The binder covered a surface of strands and loops on a GOLD domain-containing protein from Rhizopogon. The effects described here come from structures and outcomes computed by a model, and real binding may differ.

Target sequence: MTPLLQLLESQPYPDQNMLPATDIYNLANAARPSQYVSCMGFKIVGKDFTFEPVDEWRVEFHEGSIVTFELNRRRQSSGLYVSFKDGSLIVSEDAFAFSIKEDSPAGTYVIGIPNTEDVWATLSWDNNTPVIVQSHPDPHGPHPTTQLWLFEKVCRC

Starting binder, a 91-residue minibinder: MSFEEFKRKLKKIIDEALSQPYYWTPEQRSAFRDIFYRLYEIGKRKNESGGRLSEEDKAELRRLLEELKESFPPDNKYAQAMAQLIEQALQ

Here is the predicted structure of the unmutated complex.
Amino acid sequence: MTPLLQLLESQPYPDQNMLPATDIYNLANAARPSQYVSCMGFKIVGKDFTFEPVDEWRVEFHEGSIVTFELNRRRQSSGLYVSFKDGSLIVSEDAFAFSIKEDSPAGTYVIGIPNTEDVWATLSWDNNTPVIVQSHPDPHGPHPTTQLWLFEKVCRC
Amino acid sequence: MSFEEFKRKLKKIIDEALSQPYYWTPEQRSAFRDIFYRLYEIGKRKNESGGRLSEEDKAELRRLLEELKESFPPDNKYAQAMAQLIEQALQ
Repeated sequence: MTPLLQLLESQPYPDQNMLPATDIYNLANAARPSQYVSCMGFKIVGKDFTFEPVDEWRVEFHEGSIVTFELNRRRQSSGLYVSFKDGSLIVSEDAFAFSIKEDSPAGTYVIGIPNTEDVWATLSWDNNTPVIVQSHPDPHGPHPTTQLWLFEKVCRC
Repeated sequence: MSFEEFKRKLKKIIDEALSQPYYWTPEQRSAFRDIFYRLYEIGKRKNESGGRLSEEDKAELRRLLEELKESFPPDNKYAQAMAQLIEQALQ
């Protein structure tokens, strides 16, 4: 056994629980990954993938595992954000600082209301279903796939 | 093939690919969606031009084939299906 082979086998890439870089993303739900987080009026919905481009979100990650989402249209800041009011996700000029944590499997994320058990979820496969906020059913158990999100960096090719 | 048949085949490929949340990295999903949109736009331009491809669009189709090979394993069935559709468009 050569030292190089032993070193490679004993030192795989570490599985870091890391957040994505601040960038522009499309957001998919892990339970229905062909549905994307979209703005419909002042509502935040899961919209089926079509030939029309999905909404883009400027996602800023901050210290303390805090994240904000700004609607990005044609590579320009809109000044409109995902926000939270009266128990619902809304579109607003006032950003809301959500919590974020990588979950299992790696590359999936839970988005929530800081200092609460409440997280983003989808419960329906209907087109334009609301993205809702609900309590996690088992605070020490795994999150259902309806509460897991994929951050897909927008290619500029 | 007709533009409507092209759209149907392209949509089938992307829907089946995107239904796989863990088979792909997020970067791969984004790259595949980008190829989908670029291919769709070329198909639309070809249809609007009476079935003819410009030299610029032919070059873009060749770039898309190269990107599929660079970004995805050779045994990825969705990348293979997409590549076959691009090769048909180049005929």

At one end of this surface, the target's Phe49 and Phe51 met side chains from the binder's first two helices. In the middle, its Asn26, Tyr36 and Glu152 faced helix 2, while Ala30 and Pro33 lay against the loop joining the helices. Each step mutated the parent sequence, meaning the best design up to that point.

## Step 1: P21V+D34Y

The binder's loop residue Pro21 rested on the target's Ala30 and Pro33, and Asp34 in helix 2 grazed the target's Cys155. Together, the mutations likely made the binder looser than the parent sequence. The variant had no reliable pose, and the cost could not be assigned to either change.

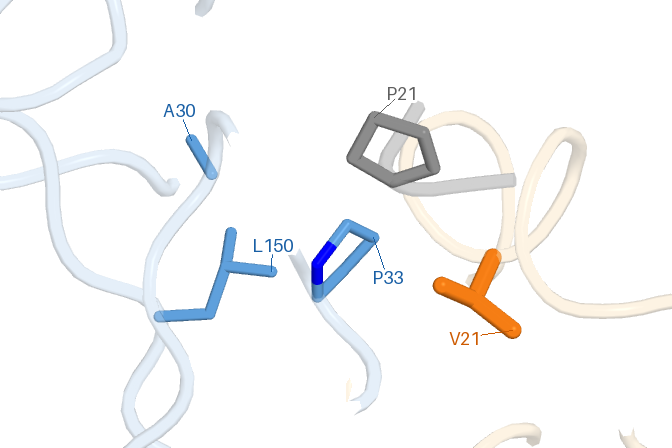
P21V laid onto the parent's pose near target Ala30, Pro33 and Leu150, with the old side chain gray, the new one orange and target residues blue. These views use one predicted model apiece and draw its polar contacts as dashes; the text follows the consensus of the predictions, so the two can differ.

## Step 2: K11N

Lys11, in binder helix 1, packed against the target's Phe51. The K11N variant was predicted to perform far worse than the parent sequence, and its placement became uncertain. Asparagine is short and polar, and probably could not replace the hydrocarbon stem that lysine laid against the ring.

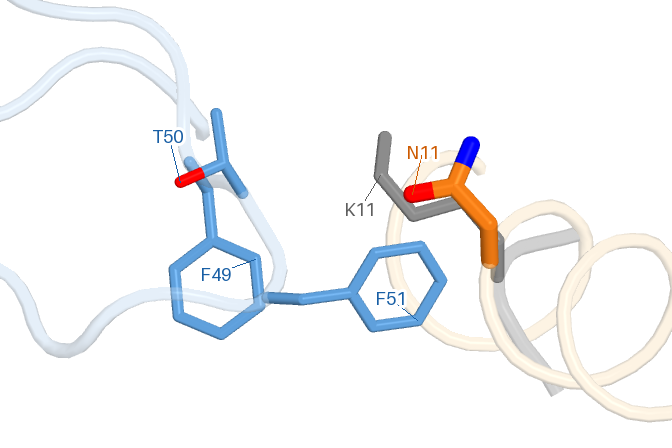
K11N beside target Phe49, Thr50 and Phe51.

## Step 3: R33V

Arg33, in binder helix 2, hydrogen-bonded to the target's Asn26 and Tyr36, packed against both and against Phe49, and formed a salt bridge with Glu152. In the R33V variant, the modelled hold on the target was much weaker. No dependable pose emerged. Valine lacks the reach, charge and hydrogen-bond donors that this polar cluster probably required.

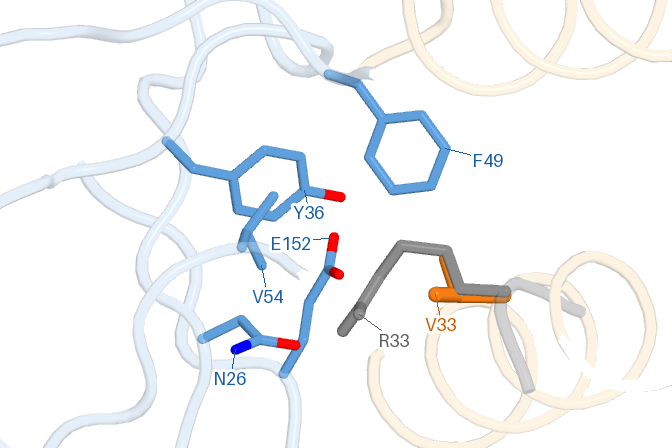
R33V with target Asn26, Tyr36, Phe49 and Glu152.

## Step 4: R29M+A31L

Binder Arg29, in helix 2, donated hydrogen bonds to the target's Tyr36 and Pro33 backbone, lay against Leu150 and formed a salt bridge with Glu152. Binder Ala31 had no lasting contact. The predicted outcome was a large loss of affinity, with no settled pose. Methionine keeps much of arginine's length without its charged tip, a plausible cause, although A31L may have contributed.

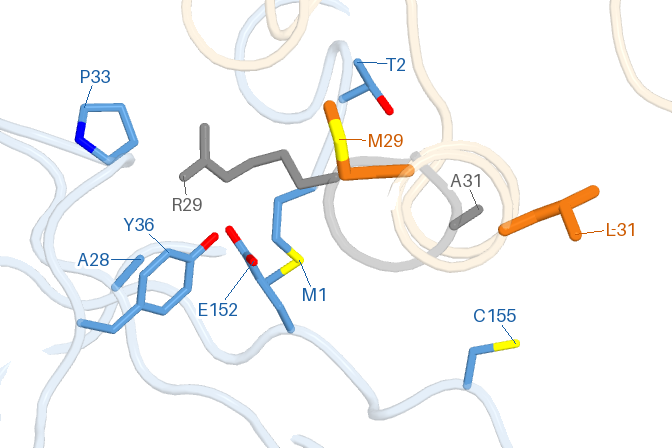
R29M+A31L with target residues including Pro33, Tyr36, Glu152 and Cys155.

## Step 5: R29A

Here binder Arg29, with its links to the target's Pro33, Tyr36 and Glu152, was changed alone. Predicted binding went down sharply, and the model could not place the binder reliably. Because alanine suits a helix well, the loss probably reflected the missing side-chain interactions more than damage to the fold.

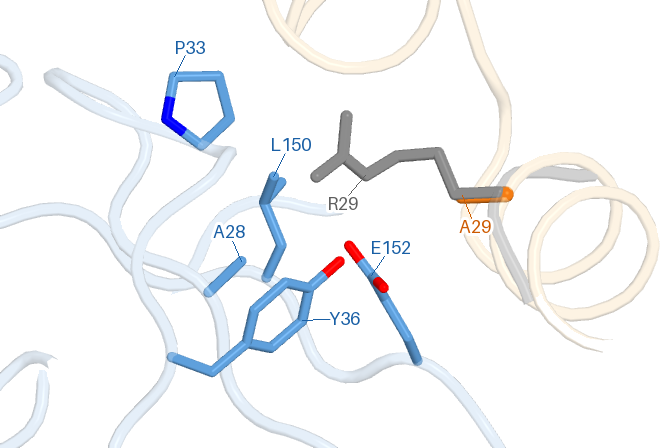
R29A laid onto the parent's pose near target Pro33, Tyr36, Leu150 and Glu152.

## Step 6: L18V+P26Y

Leu18, in binder helix 1, packed against the target's Ser34 and Phe49, while Pro26, early in helix 2, touched the target's Glu152. Computed affinity turned out far lower, and the pose was unresolved. Valine may have fallen short of Phe49, or tyrosine may have crowded the space around Glu152.

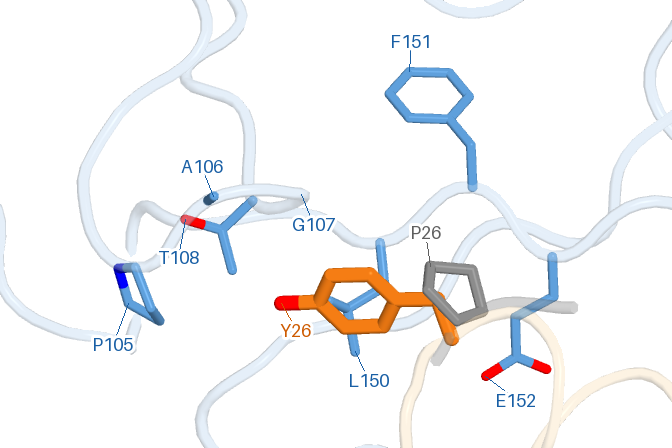
P26Y with target residues including Leu150, Phe151 and Glu152.

## Step 7: S19R+R33Y

Ser19, in binder helix 1, brushed the target's Pro33, and binder Arg33 bridged the target's Asn26, Tyr36 and Glu152. The pair likely made a much looser binder, for which no trustworthy pose was found. Tyrosine can form hydrogen bonds but no salt bridge. That fitted a need for positive charge at binder position 33, though the effect of S19R was not separated.

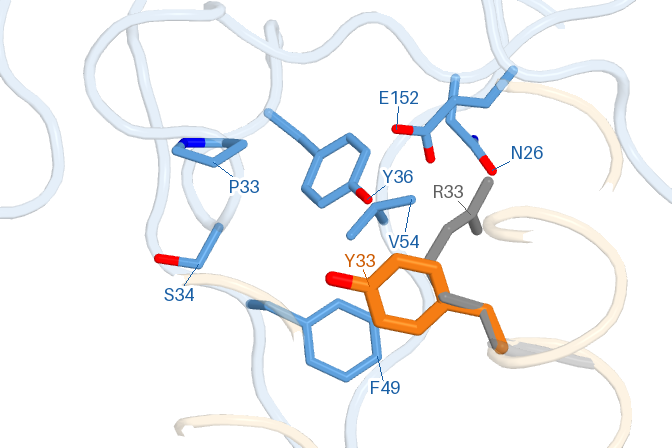
R33Y laid onto the parent's pose near target Asn26, Tyr36, Phe49 and Glu152.

## Step 8: R29Y

Binder Arg29, a partner of the target's Tyr36 and Glu152, was replaced by an aromatic residue. Against the target, the variant was expected to perform far worse than the parent sequence. Its position on the surface was uncertain. Bulk and a hydroxyl apparently could not replace a charged group able to donate several hydrogen bonds.

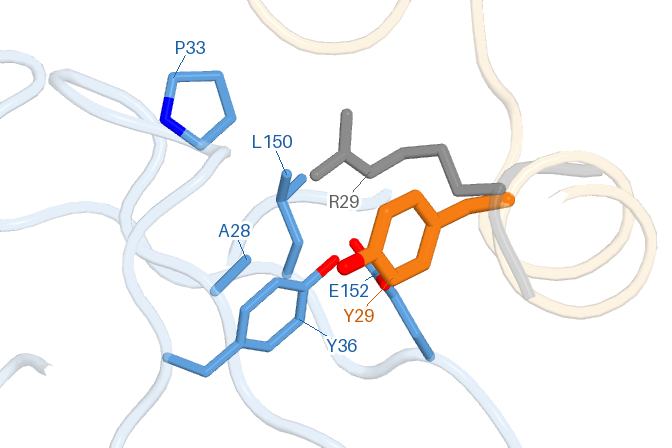
R29Y laid onto the parent's pose near target Pro33, Tyr36, Leu150 and Glu152.

## Step 9: Y23A

Tyr23 sat in the binder's loop and made no consistent contact with the target. In the Y23A variant, the predicted hold was stronger. Alanine made no steady contact either, so the contacts did not explain the gain; an effect on loop shape was one possibility. Y23A was carried into the parent sequence.

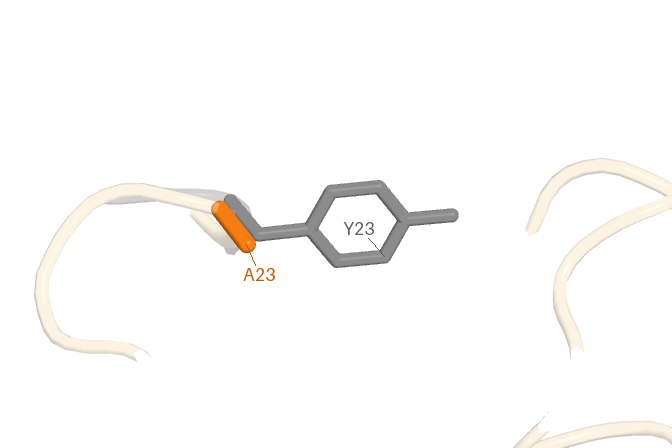
Y23A, with no target residue close enough to be drawn.

## Step 10: L18E+Y37T

Binder Leu18 lay on the target's Ser34 and Phe49. Tyr37, in binder helix 2, packed against the target's Phe49 and Pro53 and hydrogen-bonded to the Glu52 backbone. The model predicted a large loss of affinity and gave no clear pose. One mutation put a charge beside Phe49 and the other removed a ring from it, so either could have disrupted the hydrophobic packing.

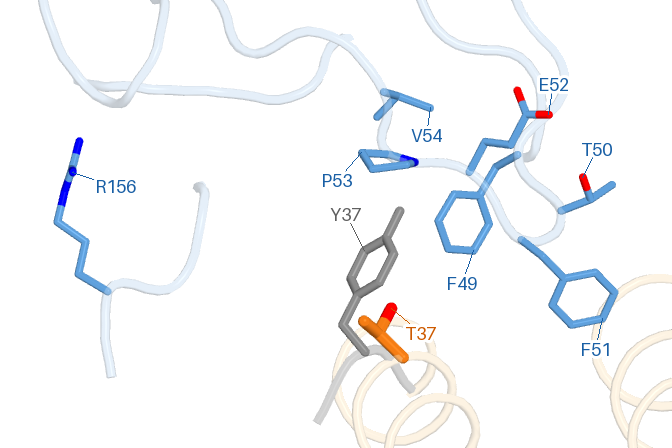
Y37T with target residues including Phe49, Glu52 and Pro53.

## Step 11: S19G+P21E

Binder Ser19 lay at the edge of the target's Pro33, and binder Pro21 covered the target's Ala30 and Pro33. Modelled binding went down. Gly19 only skimmed Pro33 and Ser34, Glu21 made no stable contact, and the binder's Tyr22 lost its contact with Ala30. Glutamate probably suited this nonpolar patch poorly, although glycine could also have loosened the end of helix 1.

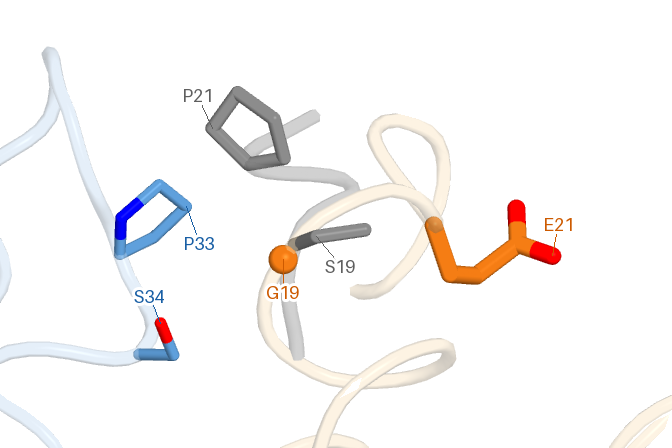
S19G+P21E near target Pro33 and Ser34, with the old binder laid onto the new pose.

## Step 12: R33K

Binder Arg33 still joined the target's Asn26, Tyr36 and Glu152 and leaned on Phe49. Predicted affinity following R33K turned out higher. Lysine kept the hydrogen bonds, the salt bridge and the packing on Tyr36 and Phe49, but no longer packed against Asn26 or Glu152. Unlike valine and tyrosine, it preserved a positive charge on a long stem. No new contact explained its advantage, though its smaller tip may have fitted more easily. R33K joined Y23A in the parent sequence.

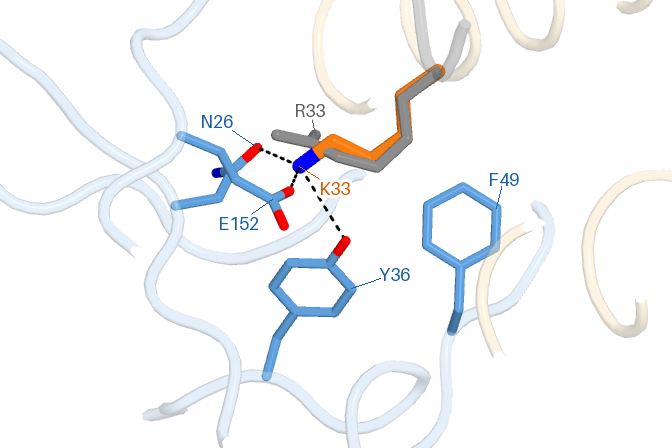
R33K with target Asn26, Tyr36, Phe49 and Glu152.

## Step 13: P26L

Binder Pro26 rested against the target's Glu152. P26L likely made the binder looser than the parent sequence. Leucine packed on the target's Leu150 instead, and binder Arg29 lost its own contact there. The larger side chain may have displaced useful packing, and proline may also have helped to start helix 2.

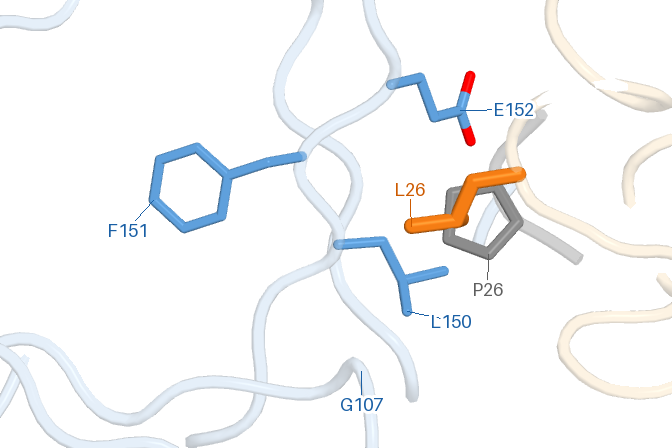
P26L with target Gly107, Leu150, Phe151 and Glu152.

## Step 14: P21L

Binder Pro21, on the target's Ala30 and Pro33, was now mutated alone. In the prediction, the variant performed on par with the parent sequence. Leucine kept both contacts and reached the target's Leu150, while binder Tyr22 lost touch with Ala30. The gain and loss may have cancelled. Proline was evidently not essential here, but the mutation was not kept.

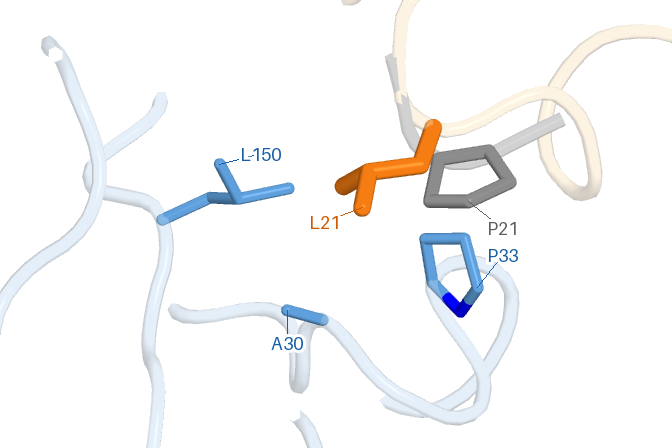
P21L with target Ala30, Pro33 and Leu150.

## Step 15: L18Y+R29Y

Binder Leu18 touched the target's Ser34 and Phe49, and binder Arg29 was bonded to the target's Pro33 backbone, Tyr36 and Glu152. The double variant's computed hold was weaker. Tyr18 kept leucine's contacts and added Pro33, while Tyr29 packed on Pro33, Leu150 and Glu152 without arginine's polar bonds.

Elsewhere, binder Leu10 gained the target's Phe51, and binder Pro21 traded Pro33 for the target's Ala31. Binder Lys11 and Lys33 lost hydrogen bonds to the Phe49 backbone and Tyr36, respectively. Added packing apparently did not repay the polar losses. A pose survived, unlike in step 8, but the parent had changed too, so L18Y could not be credited.

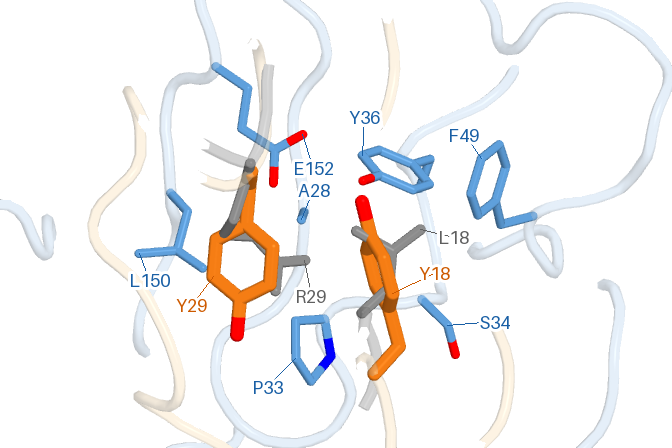
L18Y+R29Y with target residues including Pro33, Tyr36, Phe49 and Glu152.

## Step 16: P26E+F36L

Binder Pro26 touched the target's Glu152, and Phe36, in binder helix 2, packed on the target's Phe49 and Phe51. The expected outcome was a large loss of affinity, and no reliable pose remained. Glutamate may have been repelled by Glu152, and leucine may have covered the two rings less fully; the effects were not separated.

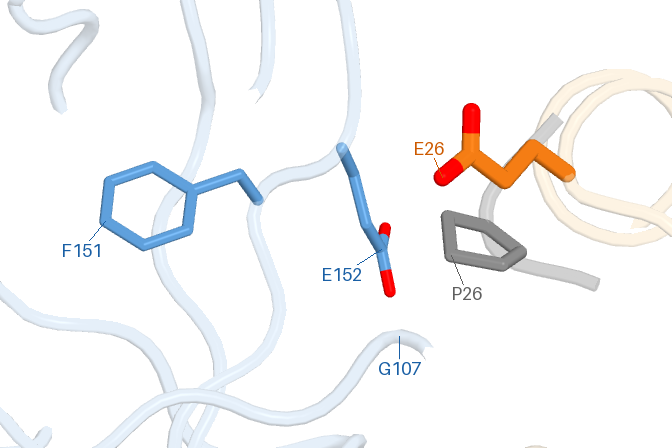
P26E with target Gly107, Phe151 and Glu152.

## Step 17: K11M+D15L

In binder helix 1, Lys11 packed on the target's Phe51 and, in this parent, hydrogen-bonded to the Phe49 backbone. Asp15 made only glancing contact with Phe49. Predicted binding went up. Met11 gave up the hydrogen bond but packed on Thr50 and Phe51, and Leu15 packed on Phe49, while binder Arg29 lost contact with Leu150. Methionine, unlike asparagine, retained a long nonpolar reach, and leucine removed a charge beside an aromatic ring. Better hydrophobic coverage was the likely reason, though neither mutation was tested alone. Both were kept.

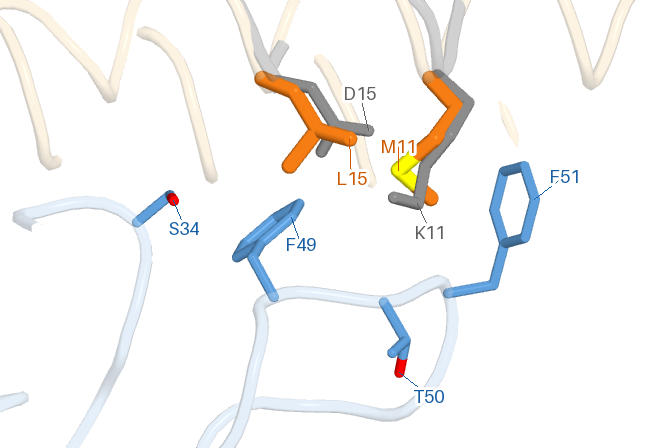
K11M+D15L with target Ser34, Phe49, Thr50 and Phe51.

## The resulting design

The best design carried K11M+D15L+Y23A+R33K. It was predicted to bind far better than the starting binder, with a confidently modelled interface.

Final sequence: MSFEEFKRKLMKIILEALSQPYAWTPEQRSAFKDIFYRLYEIGKRKNESGGRLSEEDKAELRRLLEELKESFPPDNKYAQAMAQLIEQALQ

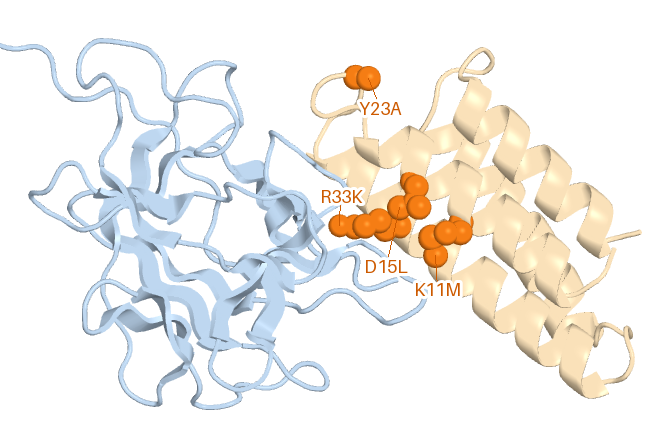
The whole final complex, with the target pale blue, the binder pale orange and the side chains that differ from the start as orange spheres.

## What the target wanted

The predictions favored positive charge at the target's polar center. Binder position 29 did best with arginine, reaching Glu152, Tyr36 and the Pro33 backbone. Position 33 did best with lysine, reaching Asn26, Tyr36 and Glu152. Every variant with an uncharged residue at either position lost predicted affinity.

Around the target's Phe49 and Phe51, the predictions favored a broad hydrophobic cover, with the binder's Met11 and Leu15 joining Ile14, Leu18, Phe36, Tyr37 and Tyr40. A short polar residue at position 11 was strongly disfavored. So were variants that shrank residues 18, 36 or 37, or charged residue 18, although these always carried a second mutation.

Elsewhere in the binder, the predictions favored proline at 26, proline or leucine at 21, and alanine over tyrosine at 23. They suggested avoiding acidic residues at 21 and 26, again on paired evidence, and avoiding any trade of the central salt bridges and hydrogen bonds for extra bulk.